The target is a PadR family transcriptional regulator from Cytophagia.

Target sequence: MEKEHLGELEELILLLVVMLKEEAYGFAIRKALKDQANRTVTIGAVHGTVNRLEKKGFVESDMSDATEVRGGRRKRIFTVTASGKKALQKSQELKVSLWTQIPEFSLGNQ

Starting nanobody, numbered sequentially rather than by an antibody scheme: EVQLVESGGGVVQPGGSLRLSCAASGFSVDDIVGYWYRQAAGIERELIARIHAAGRTKYVDSVKGRFTISRDNSENTMYLQMNSLRAEDTGLYYCAALNIETYMDQTPLYWGQGTLVTVSS

The predicted pose of the binder on its target:
């Protein structure tokens, strides 16, 4: 089972979940996709993607700690698992490997 | 209609075992973060075990090594196997679920009605 292959949006969302730490909920991920990765997607696409990642074991979710703020709203917060970090690292290593094989003149066509 | 129905509670001697069941309808037990809570008299309900959608489990220290959360897709049921029971394990046990298939900014937990476990010598 080649579960280690990440789609483009899956990879971006994994990176953003790591970057957002304890604040990685759906709307924060969507905002970060736009602000940090120049990708505009619906909230439904974000949740669909994180749900697939969760079923694959690459992320986990739980309700935020409501005791953080008394009477505060709880959110579904995502964290990246050890398996998710490994999948992300493998994807990055592949891209670096391929990048280093590209002749420099092909990239610098200016 | 989403429902969770607990069963398997009862009276047991210290050192004994019980298996609690939480039968789900309206969603698949593979599509949830599953929880077991317990509530002793006069105390707030406490989370004791969870199972994530991919199957990873976590426990509070007081039950670690004695209790096991699991699920069975063919029965659409989540379980709590409780071994080496102690008097302090007496309480009302609830299953709960967070459905990961629903779009939610704020996802409510679905709750069972509870099943009573009494450990008495």

All structures and binding effects described here are computed, and none has been measured experimentally.

## Mutant 1: V33Q/Q106W

V33Q/Q106W is predicted to bind worse than the starting nanobody, which serves as the first baseline. V33 in CDR1 only grazes target E54 and S61, as Q106 in CDR3 does target R73 and R74. The mutant cannot be placed reliably on the target, so contacts do not explain the decline.

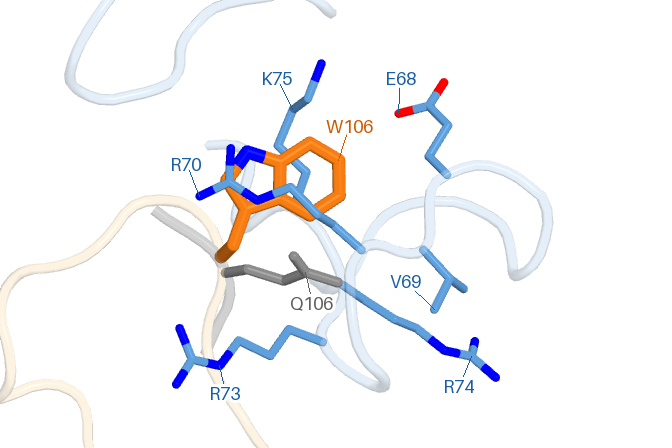
Q106W near target R70, R73 and R74, with the old side chain gray, the new one orange and target residues blue. The close-ups each come from a single predicted structure, whose polar contacts are dashed; the discussion ignores those that don't recur across predictions.

## Mutant 2: Q106Y

With Q106Y alone, computed binding goes down. Tyrosine replaces a glutamine lying loosely against target R73 and R74. Aromatic rings can stack on arginine, but no dependable model shows whether this one does.

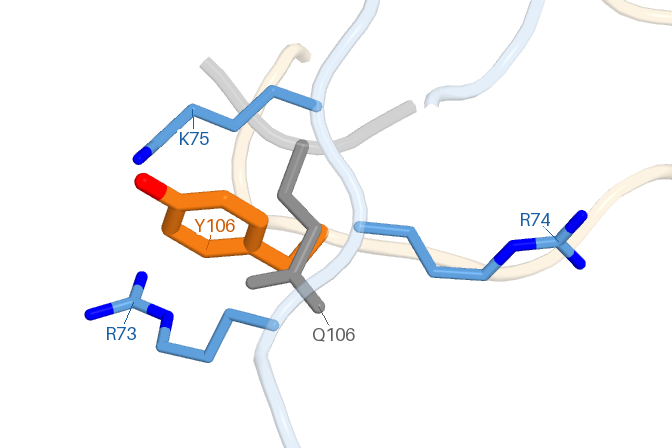
Q106Y overlaid on the baseline pose, beside target R73, R74 and K75.

## Mutant 3: H52Y

H52Y, in CDR2, is predicted to be advantageous and becomes the baseline. Both rings rest against target E60, and the larger tyrosine may fit that surface better. In CDR3, binder I100 gains a backbone hydrogen bond to target H47, while binder T102 loses one to target R76.

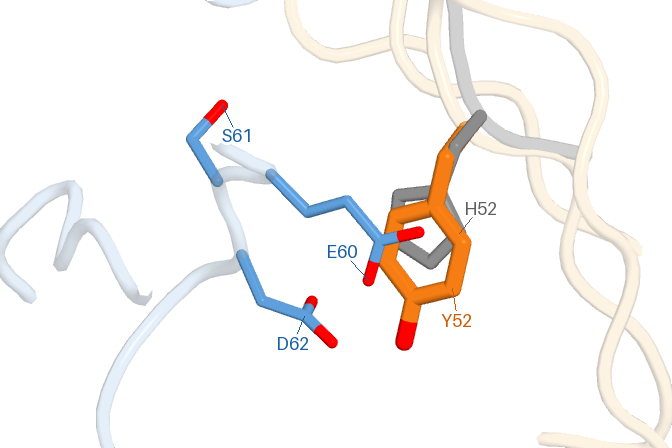
H52Y beside target E60, S61 and D62.

## Mutant 4: Y52G/Q106D

Y52G/Q106D is predicted to bind far worse. In the baseline, Y52 lies against target E60 and Q106 against target R73. Removing the ring plausibly costs packing, but the mutant's position is uncertain and the two effects cannot be separated.

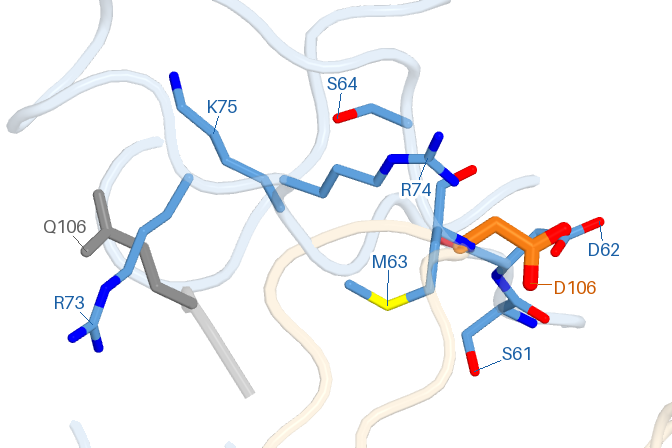
Q106D overlaid on the baseline pose, with target M63, R73 and R74.

## Mutant 5: Y52N/Q106D

Computed binding drops sharply with Y52N/Q106D. The residues facing target E60 and R73 are again replaced, and no reliable complex emerges. Alongside D106, a small polar side chain at 52 appears to be no remedy for the missing ring.

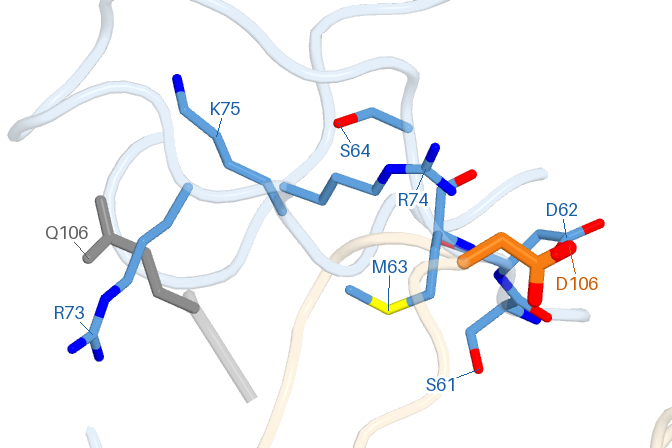
Q106D superimposed on the baseline pose, near target R73, R74 and K75.

## Mutant 6: L98H/I100V

The CDR3 pair L98H/I100V is predicted to be severely damaging. Baseline L98 contacts target D62, M63 and R76, while I100 nestles against target E54, K55 and R76. A more polar residue at 98 and a shorter one at 100 may weaken this packing, though the mutant has no trustworthy pose to confirm it.

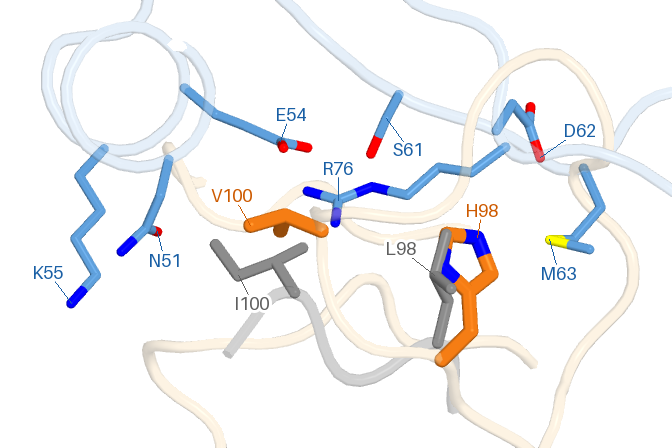
L98H/I100V overlaid on the baseline pose, among target E54, K55, M63 and R76.

## Mutant 7: I100W/T102A

I100W/T102A is predicted to bind much worse. Besides its packing, baseline I100 makes backbone hydrogen bonds to target H47 and R76, whereas T102 only brushes H47. Tryptophan may be too bulky here, but the mutant's geometry is unresolved and T102A could contribute.

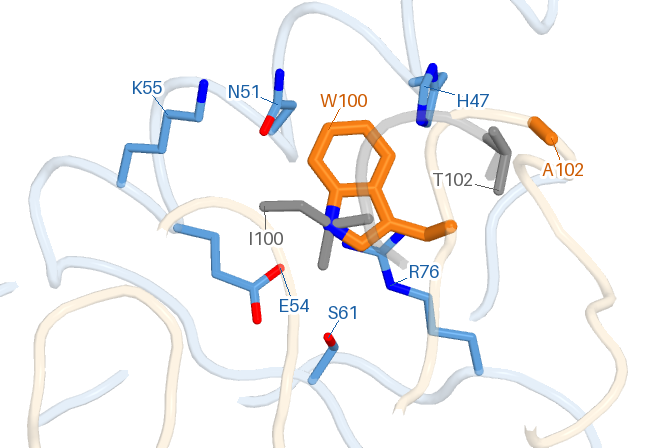
I100W/T102A overlaid on the baseline pose, with target H47, E54, K55 and R76.

## Mutant 8: E101I

E101I, in CDR3, leaves computed binding about unchanged and is not retained. The glutamate's salt bridge to target K55 and hydrogen bond to target N51 give way to a faint contact with N51. Binder I100 also loses its backbone bond to target H47. These polar contacts seem to add little net benefit, perhaps because water competes for them.

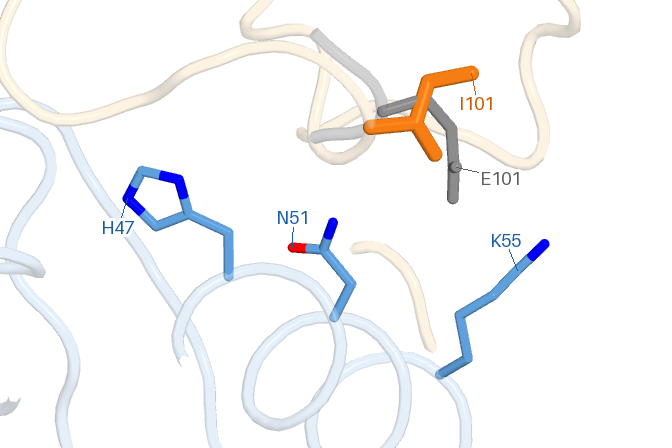
E101I beside target H47, N51 and K55.

## Mutant 9: Y52D/Y103I

With Y52D/Y103I, computed binding goes down steeply. Baseline Y52 rests on target E60, and Y103 in CDR3 meets target H47 through packing and a backbone hydrogen bond. Aspartate at 52 could be repelled by target E60 and D62, although the modelled complex is too uncertain to establish this.

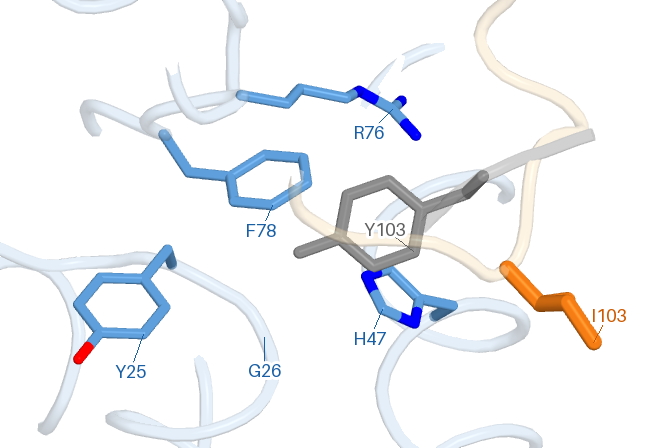
Y103I near target Y25, G26, H47 and R76.

## Mutant 10: L98Y/Q106Y

L98Y/Q106Y is predicted to bind better, and both substitutions join H52Y in the baseline. Y98 keeps leucine's packing against target M63 and R76, and adds hydrogen bonds to target S61 and the backbone of S61 and D62. Y106 spreads across target R70, R73 and K75, where glutamine lay against R73. Binder Y35 and P108 gain packing on target M63 and R73, respectively, and the backbone of binder T107 pairs with that of target R74.

Because Q106Y alone is unfavorable in the starting nanobody, Y98 may drive the gain, or Y106 may need the altered surroundings. L98Y is not tested alone.

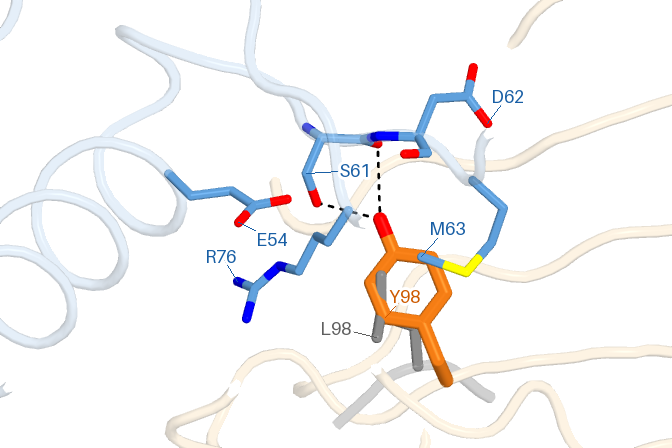
L98Y among target S61, D62, M63 and R76.

## Mutant 11: Y98T

Y98T is predicted to be highly damaging. The mutant yields no credible pose, but threonine is probably too short to reproduce tyrosine's hydrogen bonds to target S61 and D62 or its packing against M63 and R76. This single substitution points to an important role for position 98.

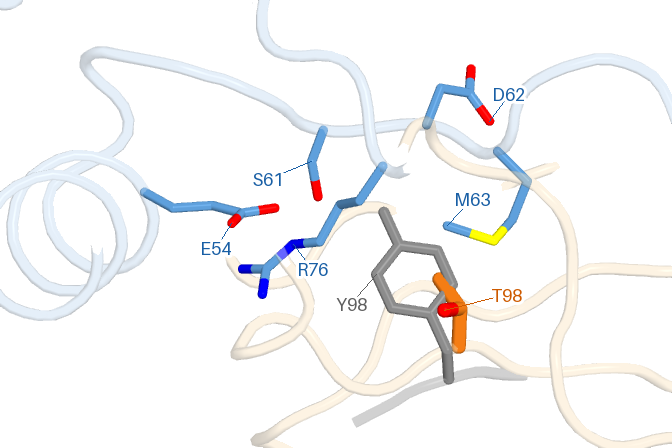
Y98T overlaid on the baseline pose, with target S61, D62, M63 and R76.

## Mutant 12: V33A/Y52G

V33A/Y52G lowers computed binding greatly. Baseline V33 scarcely reaches target E54 and S61, while Y52 lies against target E60 and now hydrogen-bonds to D62. Losing the tyrosine is the likelier cause, but it is not isolated, and the mutant's placement is unreliable.

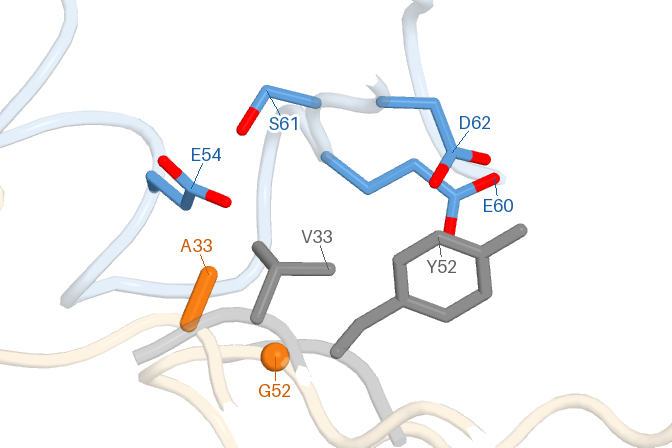
V33A/Y52G near target E54, E60, S61 and D62.

## Mutant 13: Y52W/Y103D

Y52W/Y103D is predicted to be tolerated, with no clear gain, so the baseline stands. W52 still covers target E60 and hydrogen-bonds to the backbone of target S61 instead of to D62. D103 trades packing on target H47 for a backbone hydrogen bond. Binder Y106 gains contact with target R74, while binder Y35 and A53 lose packing on target M63 and E54. These changes may offset one another.

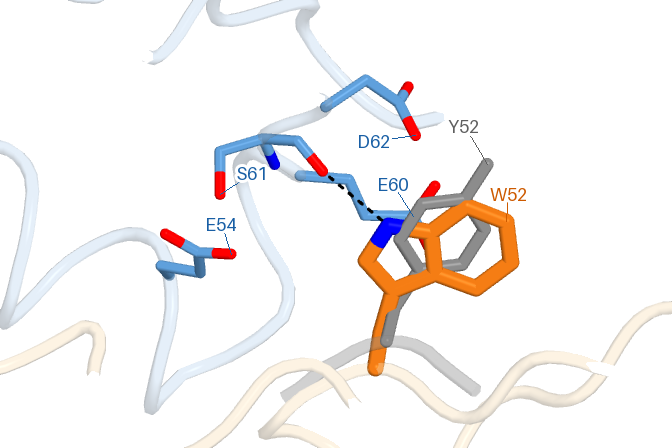
Y52W beside target E60, S61 and D62.

## Mutant 14: M104S/T107V

Computed binding goes up with M104S/T107V, and this CDR3 pair enters the baseline. M104 only skims target H47, R73 and R76, and serine remains marginal near H47. V107 preserves the backbone pairing with target R74 and adds packing on R76, plausibly because a methyl replaces threonine's hydroxyl. Binder T102 also settles against target R76, and binder R50 against target D62. Either substitution, or both, could be responsible.

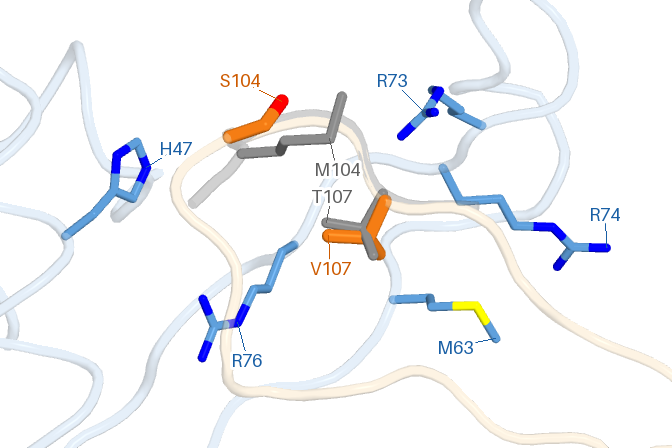
M104S/T107V with target H47, R73, R74 and R76.

## Mutant 15: E101D/S104N

E101D/S104N is predicted to bind about as well as the baseline and is not carried forward. The shorter acid maintains the salt bridge to target K55, and asparagine, like serine, hardly meets target H47.

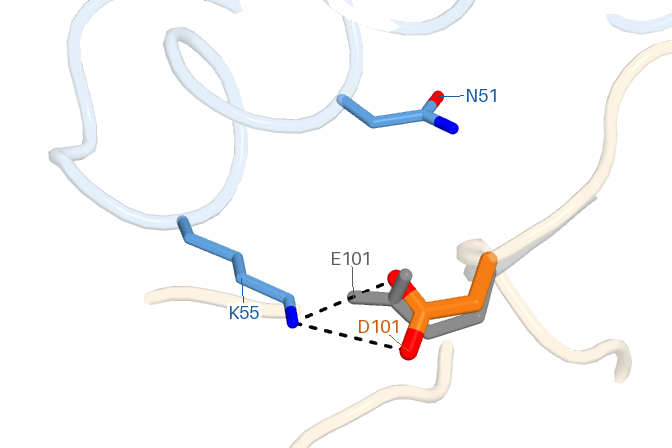
E101D beside target N51 and K55.

## Mutant 16: R56L/S104L

R56L/S104L is predicted to bind worse. R56 in CDR2 lies along target E60 and forms a salt bridge with it, whereas leucine makes only glancing contact. Position 104 stays peripheral, near target H47 and R73, so the lost charge pair is the more likely explanation.

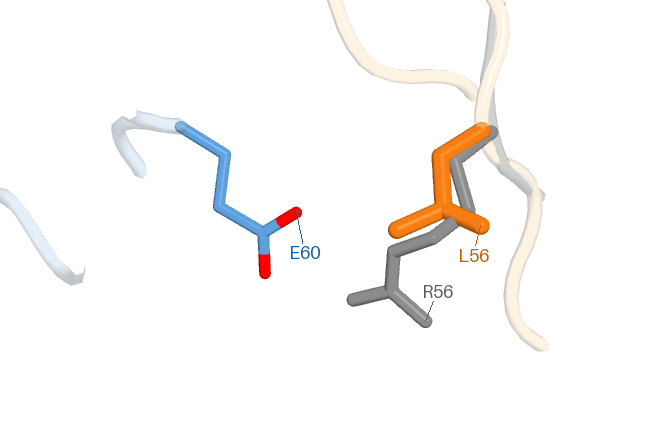
R56L beside target E60.

## Mutant 17: Y52G/Y106D

With Y52G/Y106D, computed binding declines. Glycine gives up the contacts with target E60 and D62. D106 retains packing on target R73 and adds a backbone hydrogen bond to it, but no longer covers R70 and K75. Among other shifts, binder R50 gains a salt bridge to target E60 and binder V107 loses packing on target R76. The new contacts apparently do not make up for the missing rings.

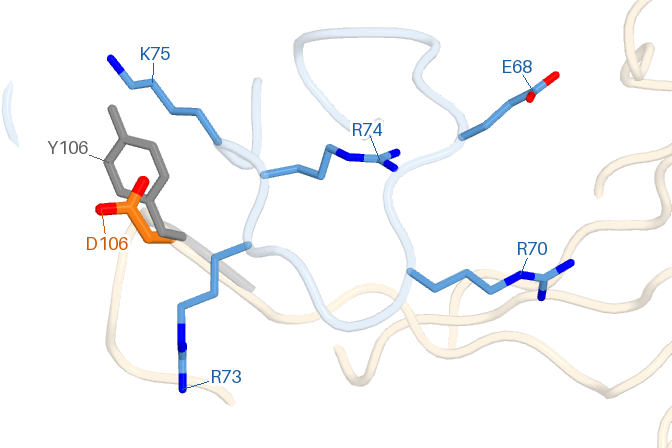
Y106D among target R70, R73, R74 and K75.

## Mutant 18: Y35R/Y52F

Y35R/Y52F is predicted to be roughly neutral and is not retained. In CDR1, R35 replaces tyrosine's hydrogen bonds and packing at target D62 and M63 with a salt bridge to D62, but approaches the like charge of target R74. F52 keeps the packing on target E60 and loses the contacts with D62. Binder R50, Y98 and Y106 also shed some packing, so the new salt bridge may be compensating for several losses.

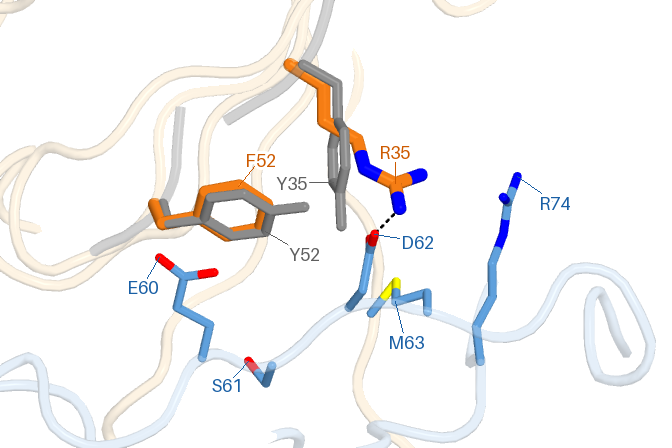
Y35R/Y52F with target E60, D62, M63 and R74.

## Overall best design

Mutant 14 ranks highest, carrying H52Y/L98Y/M104S/Q106Y/T107V. It is predicted to bind far better than the starting nanobody, and its interface is modelled with moderate confidence.

Final sequence: EVQLVESGGGVVQPGGSLRLSCAASGFSVDDIVGYWYRQAAGIERELIARIYAAGRTKYVDSVKGRFTISRDNSENTMYLQMNSLRAEDTGLYYCAAYNIETYSDYVPLYWGQGTLVTVSS

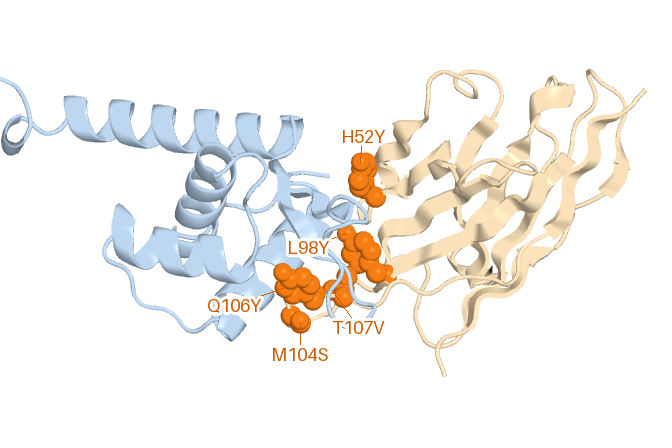
The whole final complex, with the target pale blue, the binder pale orange and side chains that differ from the start as orange spheres.

## What the predictions favor

Along the target strand from E60 to M63, the predictions favor aromatic packing supported by positive charge. Binder position 98 suits tyrosine, which both packs and hydrogen-bonds there. Position 52 also suits tyrosine, with tryptophan or phenylalanine tolerated in the pairs tested. Binder R50 and R56 complement target D62 and E60.

At the target's basic stretch from R70 to R76, the favored arrangement is tyrosine at binder 106, in combination with Y98, and valine at 107, tested together with S104. Isoleucine remains preferred at binder 100, against target E54 and K55. Binder D105 hydrogen-bonds to target G26, F27, H47 and R76 in the final model, but no substitution tests its importance. Binder positions 101 and 104 appear more permissive.

The predictions argue against threonine at 98 and, on the less direct evidence of paired substitutions, against small or acidic residues at 52, aspartate at 106, resizing I100 and removing the charge at 56.